# Designing an antibody Fv against a Thermicanus WYL domain-containing protein

Target, a WYL domain-containing protein from Thermicanus: MRVLLRKALSQQRPIEVIYLDEKGLLTQRVIQVYHFDETHLFGYCFLRREPRTFRLDRILAMTETGKKRSKKIPV

Starting Fv, numbered sequentially along each chain (H: heavy, L: light; unprefixed residues belong to the target): VH: QVQLVQSGAEVKKPGSSVKVSCKASGYTFTGLVIHWVRQAPGQGLEWMGWIVINTGTTQYNEKFKGRVTITADKSTSTAYMELSSLRSEDTAVYYCARFGGRTFYWGQGTTVTVSS VL: DIQMTQSPSSLSASVGDRVTITCKASQNIDDFLAWYQQKPGKAPKSLISSASTLQSGVPSRFSGSGSGTDFTLTISSLQPEDFATYFCQQLLTPATTFGQGTKVEIK

Backbone model:
């Protein structure tokens, strides 16, 4: 996970995740990574159309996107 | 670990502008996001905006109605906050802070005094 | 915007007292909450991250609990150096917001 996040950050490419939200629901999200640490990820969420913080332990799957997302990330 | 050092205190007249610098030292592979927060005398903390140092991506607090401009020089890892059309109520300590994913790590603060 | 409401706004306490400060978020923020201590003329100092994780160098008399909307900072036995103002902060969204602060004063 950290290697993929570092790569995504350096390449400025979005990642695709399966995220367990605060309501206990699984959602698929595309995220442009801005920052991460050992427990949390900060980035723009295309599903919510806003930046926010994510818990890494709620990311059930993570992959690089097959397509380059827009470089004009709001916010 | 990243350390933040801010520029010195400023005394300004109403209607002028101030530009405060925040130099980050230390390497990070996790990204560098700098927030700006101010605190008027005896008041709480007020978020002004943030910047991703390496990309220049920003978000601003709408309260400032375009009076705030946040920029970065990634070659020196320095963020800048410029506040224009200064008023007496803009008298405050201005902090930069690094977002570490879970909490802020604060610069020492820069006192800006706006008086006639 | 996510509003953060602290309670109480101020309190008076004696050395050795147990102090409890609460913070309520206007919507679910999971554990994306930090607590800070601020003394006059100083930058805020981080005490607690992720609602309950004690920051390095912070005495074990400080603890945080809560998740979702209701959060608590506890000082188990107040010391002279703990008289300060305490703030909570939500970090779920990058337009971060702070509680109004709780001033802890000597009784």
């Amino acid at each position: 996970m950290r290697v993929l996040l570092r790569k995504a950050l350096s390449q400025q490419r979005p990642i695709e995740v399966i995220y367990l939200d605060e309501k206990g629901l699984l959602t698929q999200r595309v995220i442009q990574v801005y920052h991460f640490d050992e427990t949390h990820l900060f980035g723009y969420c295309f599903l919510r159309r806003e930046p926010r913080t994510f818990r890494l332990d709620r990311i059930l799957a993570m992959t690089e996107t097959g397509k380059k997302r827009s470089k004009k990330i709001p916010v | 670990q990243v350390q933040l050092v801010q520029s010195g205190a400023e005394v300004k007249k109403p209607g002028s502008s101030v530009k405060v610098s925040c130099k980050a030292s230390g390497y990070t592979f996790t990204g560098l996001v700098i927030h700006w927060v101010r605190q008027a005398p005896g008041q709480g903390l007020e978020w002004m905006g943030w910047i991703v140092i390496n990309t220049g991506t920003t978000q601003y607090n709408e309260k400032f109605k375009g009076r705030v401009t946040i920029t970065a020089d990634k070659s020196t890892s320095t963020a800048y906050m410029e506040l224009s059309s200064l008023r007496s109520e803009d008298t405050a300590v201005y902090y930069c802070a690094r977002f570490g994913g879970r909490t802020f790590y604060w610069g020492q603060g820069t006192t800006v005094t706006v008086s006639s | 915007d996510i509003q953060m409401t602290q309670s109480p706004s101020s309190l008076s306490a004696s050395v050795g007292d147990r102090v409890t400060i609460t913070c309520k978020a206007s919507q679910n923020i999971d554990d994306f909450l930090a607590w800070y201590q601020q003394k006059p003329g100083k930058a805020p100092k981080s005490l607690i991250s992720s609602a309950s994780t004690l920051q390095s160098g912070v005495p074990s008399r400080f603890s945080g609990s809560g998740s979702g909307t209701d959060f608590t900072l506890t000082i188990s036995s107040l010391q002279p150096e703990d008289f300060a103002t305490y703030f909570c902060q939500q970090l779920l969204t990058p337009a971060t917001t702070f509680g109004q602060g709780t001033k802890v004063e000597i009784k």

All structures and changes in binding described here came from computation, not experiment.

## The CDR3 loops

Round 1 changed H:arginine 102 to leucine and H:threonine 103 to serine, and the pair underperformed the starting design in silico. Within CDR-H3, H:Arg102 had rested against target His40, while H:Thr103 had no persistent contact. The variant could not be placed reliably on the target, so the cause remained unclear.

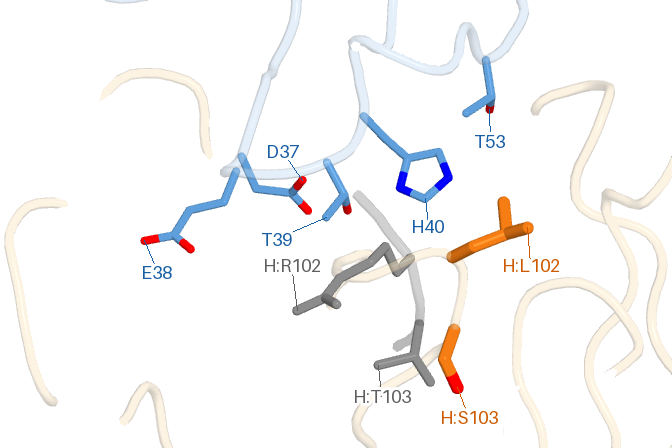
H:Arg102 to leucine and H:Thr103 to serine near target Asp37, Glu38 and His40, with old side chains gray, new ones orange and target residues blue. The close-ups each come from a single predicted structure, whose polar contacts are dashed; the discussion ignores those that don't recur across predictions.

In round 2, changing H:glycine 100 to glutamate was predicted to be deleterious. The glycine had only grazed target His35 and Asp37, and the variant's binding position was again uncertain. An acid beside Asp37 may have been repelled, or the loop may have needed glycine's flexibility.

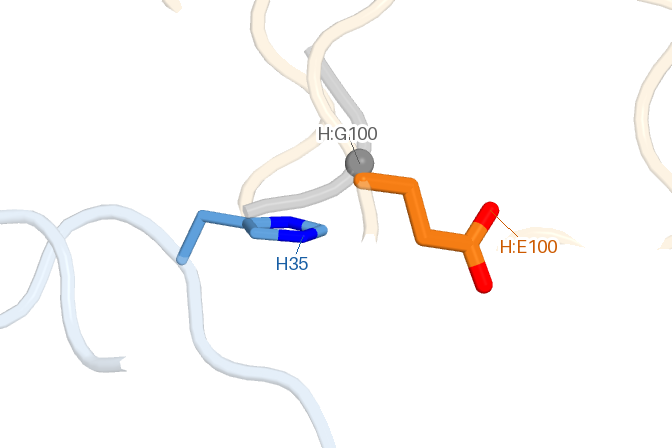
H:Gly100 to glutamate near target His35, with the variant overlaid on the earlier design's pose.

Round 3 changed L:leucine 92 to glutamate and L:proline 94 to glycine, and predicted binding was greatly improved. In CDR-L3, L:Glu92 kept the leucine's backbone hydrogen bond with target Thr53 and added a salt bridge to Arg52. L:Gly94 gave up the proline's packing against Phe42 and Pro51 but formed a backbone hydrogen bond with Pro51. Glycine has the amide hydrogen that proline lacks, which plausibly helped the loop pair with this target strand. Neither replacement was tested alone, and both were carried forward.

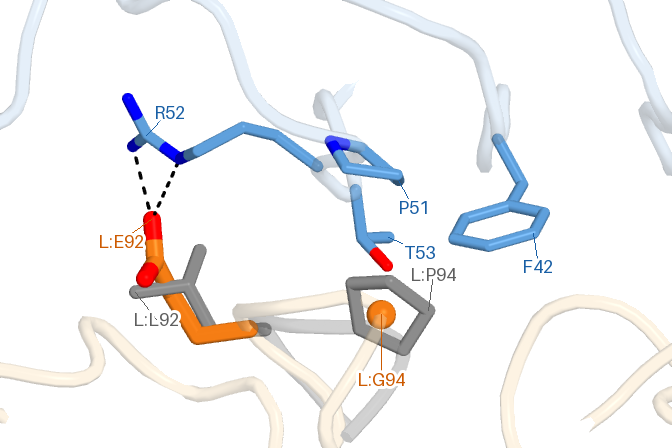
L:Leu92 to glutamate and L:Pro94 to glycine beside target Phe42, Pro51, Arg52 and Thr53.

## The CDR1 loops and CDR-H3

With H:glycine 31 changed to proline in round 4, the variant scored below the best design so far. The glycine, in CDR-H1, had lightly touched target Leu9, Tyr34 and His35. Proline settled against Leu9, but backbone hydrogen bonds from H:Thr30 to Phe36 and from H:Phe99 to His35 disappeared. Its rigid ring probably shifted the main chain out of register with this strand.

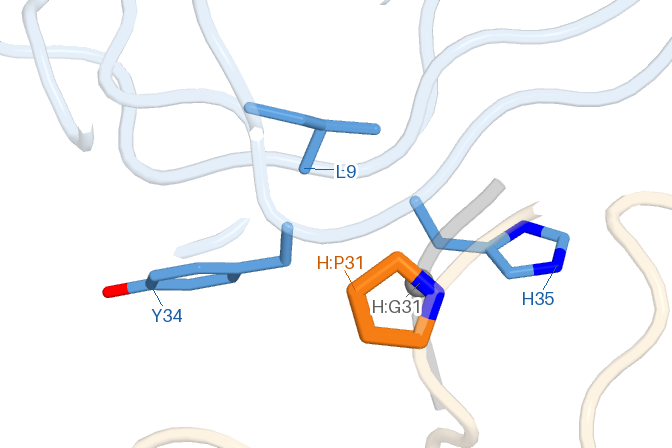
H:Gly31 to proline near target Leu9, Tyr34 and His35.

Round 5, H:phenylalanine 99 to tyrosine, was predicted to be neutral and was not kept. Tyrosine preserved the backbone hydrogen bond to target His35 and the contact with Phe42, while adding packing against His35 and a hydrogen bond to Thr53. The new bond may only have repaid the cost of removing water from the hydroxyl.

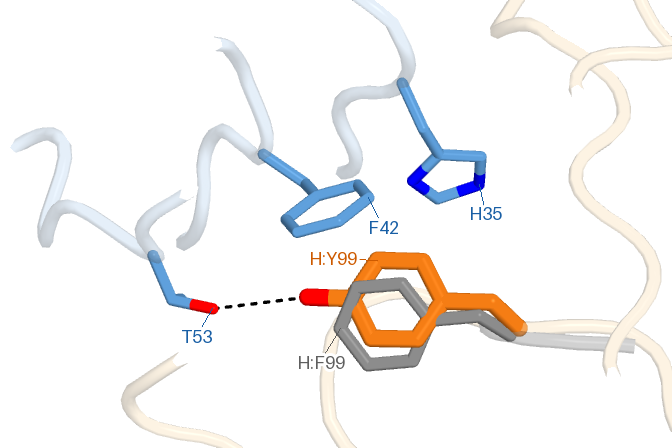
H:Phe99 to tyrosine among target His35, Phe42 and Thr53.

Changing L:aspartate 30 to tryptophan in round 6 was expected to reduce affinity sharply. The aspartate, in CDR-L1, had formed a salt bridge with target Arg58, whereas tryptophan lay against Glu22. A bulky neutral ring was evidently a poor substitute for a complementary charge on this polar patch.

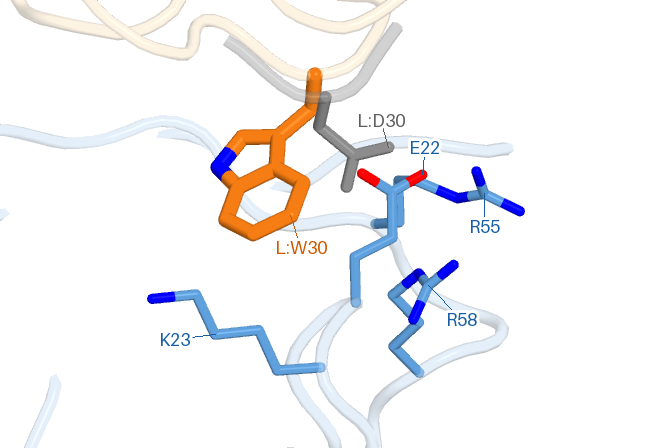
L:Asp30 to tryptophan near target Glu22, Lys23, Arg55 and Arg58.

In round 7, H:glycine 101 to isoleucine underperformed in silico. Glycine had skimmed target His35, Asp37, His40 and Thr53. Isoleucine packed against His40 and made a backbone hydrogen bond to Asp37, but the bond from H:Phe99 to His35 was lost. A hydrophobic, β-branched side chain may have fitted this polar site awkwardly.

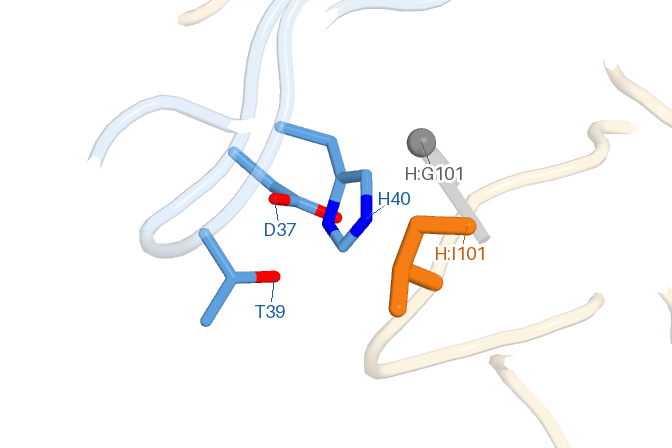
H:Gly101 to isoleucine near target Asp37, Thr39 and His40, with the old binder overlaid on the new pose.

## CDR-H2 and the CDR3 loops

Round 8 changed H:threonine 55 to arginine and H:threonine 57 to arginine, and the result outperformed the best design so far in silico. These CDR-H2 threonines had touched target Gln12 and Tyr34, respectively. H:Arg55 hydrogen-bonded to Gln12 and the Val75 backbone while lying against Gln32 and Tyr34. H:Arg57 hydrogen-bonded to Tyr34 and packed against both it and Val75. Neither formed a salt bridge, so the pair's advantage probably came from reach, packing and hydrogen-bond donation. Both replacements were retained.

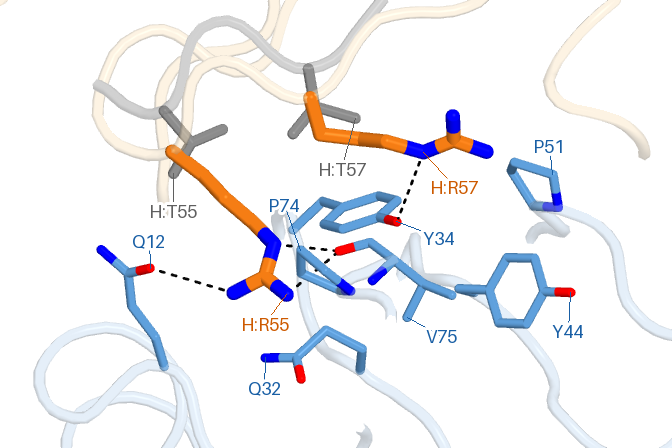
H:Thr55 and H:Thr57 to arginine around target Gln12, Gln32, Tyr34 and Val75.

Predicted binding was essentially unchanged in round 9, which changed H:glycine 101 to serine. Serine turned glycine's glancing contacts into a hydrogen bond to target His35 and packing against His40, and L:Glu92 gained a salt bridge to Arg48. A small polar residue thus seemed tolerable where isoleucine had not been, but the extra contacts brought no net gain, and glycine stayed.

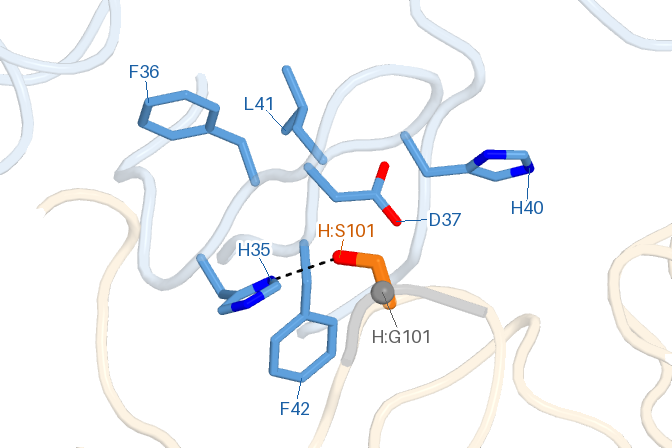
H:Gly101 to serine near target His35, Asp37 and His40.

Round 10 combined H:phenylalanine 99 to glutamate with H:glycine 100 to histidine and scored far below the best design so far. Glutamate kept the backbone hydrogen bond to target His35 but lost the ring's packing against His35 and Phe42. H:His100 pressed against Asp37, and H:Arg102 lost a salt bridge it had been making to that residue. Removing an aromatic anchor was a likely cause, although crowding at position 100 could also have contributed.

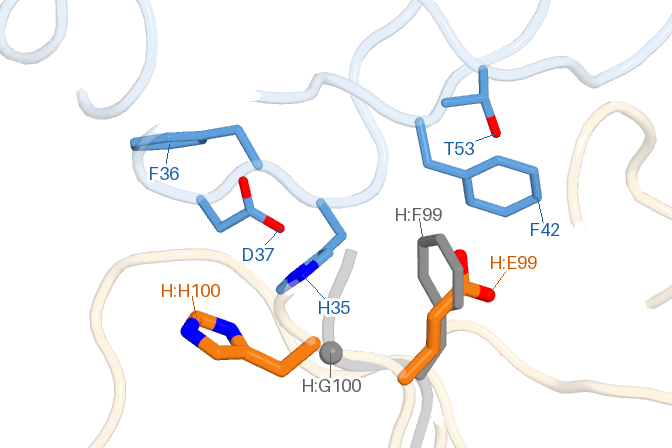
H:Phe99 to glutamate and H:Gly100 to histidine near target His35, Asp37 and Phe42.

In round 11, H:tryptophan 50 to leucine together with L:glycine 94 to phenylalanine was predicted to be strongly deleterious. The tryptophan had spanned target Tyr34, Phe42 and Pro51, and the glycine had bonded to the Pro51 backbone. No dependable model of the complex emerged. Leucine may have been too small to cover this hydrophobic patch, or phenylalanine too large for the close backbone approach.

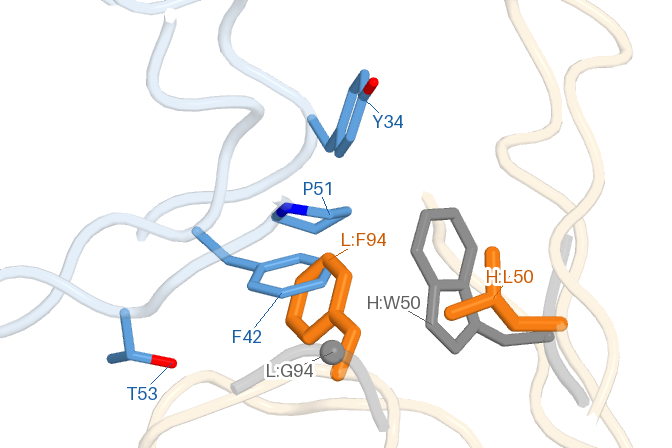
H:Trp50 to leucine and L:Gly94 to phenylalanine near target Tyr34, Phe42 and Pro51, with the variant overlaid on the earlier design's pose.

Round 12 changed H:arginine 102 to glycine, a replacement expected to enhance affinity, and it was carried forward. Arginine had formed salt bridges with target Asp37 and Glu38 and leaned on His40, which glycine merely brushed. The H:Phe99 backbone bond to His35 and a salt bridge from L:Asp30 to Arg55 also vanished. In exchange, H:Phe99 reached His40, H:Thr30 added a hydrogen bond to the Phe36 backbone, and the H:Gly31 backbone bonded to His35. Removing the side chain may have let the heavy-chain loops seat better, outweighing the lost charge pairs.

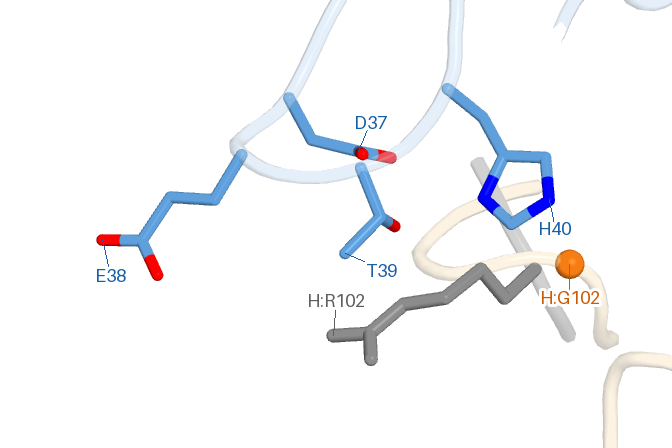
H:Arg102 to glycine beside target Asp37, Glu38, Thr39 and His40.

## CDR-H2, CDR-L1 and the tip of CDR-H3

Changing H:asparagine 54 to aspartate in round 13 left predicted binding about the same, and asparagine was retained. Both residues made only marginal contact with target Gln12, so the added charge apparently had little to act on.

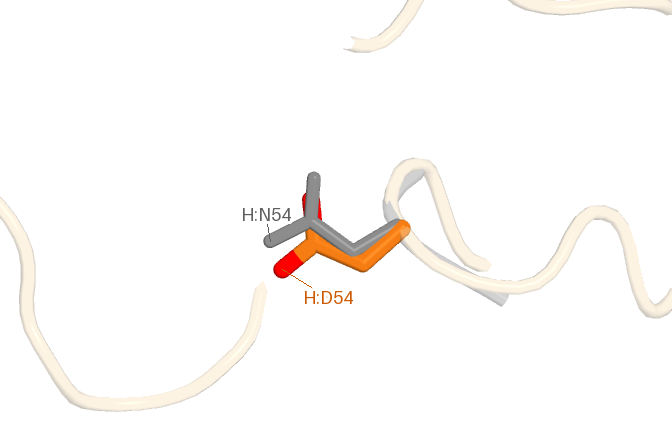
H:Asn54 to aspartate, with no target residue close enough to be drawn.

Round 14 changed H:arginine 55 back to threonine and H:glycine 102 to leucine, and predicted binding was reduced. Threonine still touched target Gln12 but lost the arginine's hydrogen bonds and its packing against Gln32 and Tyr34. Leucine lay against His40, while H:Phe99 lost contact with His40 and Thr53. Either replacement could have been responsible, though the result fitted a preference for reach at position 55 and little bulk at 102.

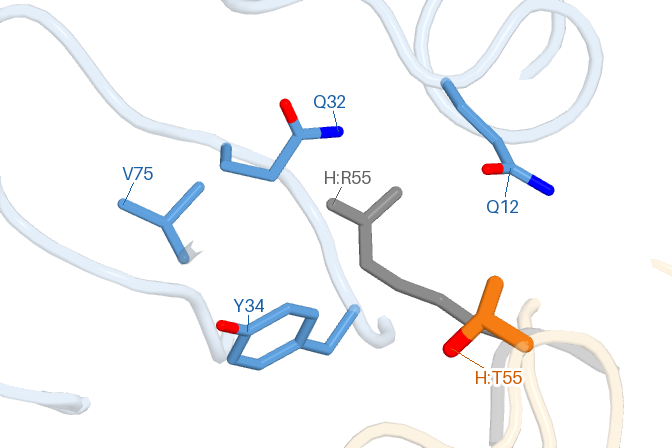
H:Arg55 to threonine near target Gln12, Gln32, Tyr34 and Val75.

The round 15 variant, with H:arginine 57 changed to histidine and L:phenylalanine 32 to tyrosine, underperformed in silico by a wide margin. Histidine stayed against target Tyr34 but lost the hydrogen bond to it and the contact with Val75. Nearby, H:Arg55 shifted toward Ser10, abandoning Gln32, Tyr34 and its hydrogen bond to Gln12. L:Tyr32 preserved the phenylalanine's packing against His40, Thr53, Phe54 and Arg55, and added hydrogen bonds to Tyr19 and the Arg55 backbone. The contacts pointed toward disruption of CDR-H2, but a cost of burying the new hydroxyl could not be excluded.

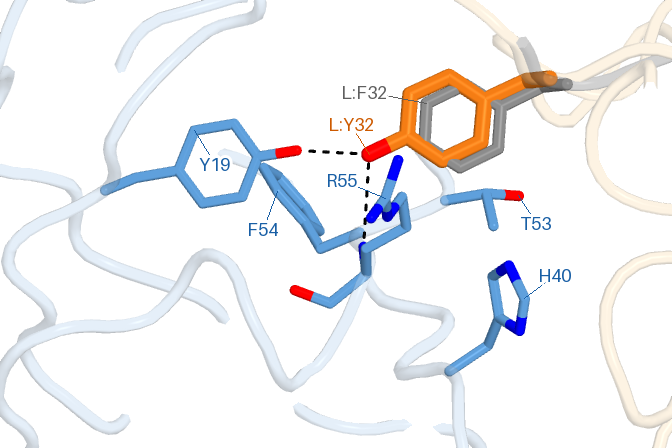
L:Phe32 to tyrosine among target Tyr19, His40, Thr53, Phe54 and Arg55.

Round 16 paired H:glycine 101 to glutamine with L:aspartate 31 to alanine; the combination was predicted to be neutral and was not adopted. Glutamine kept the backbone hydrogen bond that glycine now made to target Asp37 and also packed against that residue. Alanine lost the aspartate's salt bridge to Arg55. Either both changes mattered little or their effects cancelled.

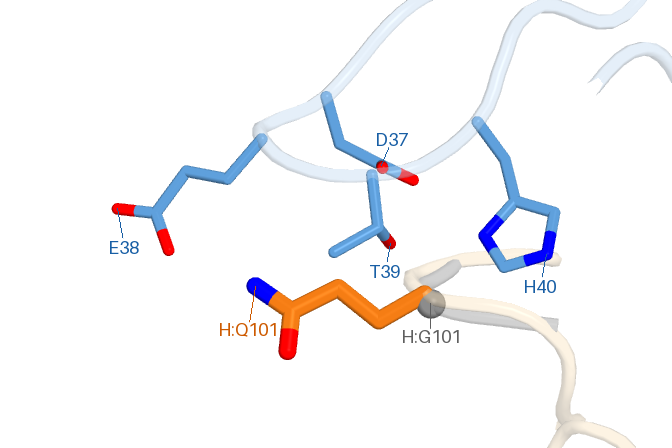
H:Gly101 to glutamine near target Asp37, Glu38, Thr39 and His40.

## The interface as a whole

The best design overall came from round 12 and carried H:Arg55, H:Arg57, H:Gly102, L:Glu92 and L:Gly94. It scored far above the starting design, and its interface was predicted with confidence.

Its sequence was: VH: QVQLVQSGAEVKKPGSSVKVSCKASGYTFTGLVIHWVRQAPGQGLEWMGWIVINRGRTQYNEKFKGRVTITADKSTSTAYMELSSLRSEDTAVYYCARFGGGTFYWGQGTTVTVSS VL: DIQMTQSPSSLSASVGDRVTITCKASQNIDDFLAWYQQKPGKAPKSLISSASTLQSGVPSRFSGSGSGTDFTLTISSLQPEDFATYFCQQLETGATTFGQGTKVEIK

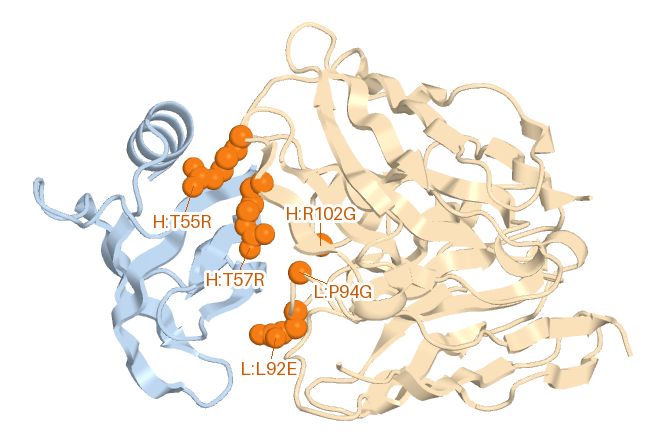
The whole final complex, with the target pale blue, the binder pale orange and side chains that differ from the start shown as orange spheres.

The predictions favored an aromatic center: H:Trp50 across target Tyr34, Phe42 and Pro51, phenylalanine or tyrosine at H:99 against His35 and Phe42, and L:Phe32 against His40 and residues 53 to 55. Main-chain hydrogen bonds flanked it, joining H:Thr30 and H:Gly31 to Phe36 and His35, and L:Leu91, L:Glu92 and L:Gly94 to Thr53 and Pro51.

Around this center, the models preferred acids at L:30 and L:92, facing target Arg58 and the Arg48 and Arg52 pair, and long hydrogen-bond donors at H:55 and H:57, reaching Gln12, Tyr34 and Val75. Glycine was favored at H:100, H:102 and L:94, while H:101 also accepted polar side chains.

The predictions argued against proline at H:31, glutamate at H:100, isoleucine at H:101, tryptophan at L:30, and combinations that removed the central aromatic rings or shortened the CDR-H2 arginines. Extra hydrogen bonds and salt bridges did not by themselves improve predicted binding; what appeared to matter was whether the surrounding loops still sat well on the target.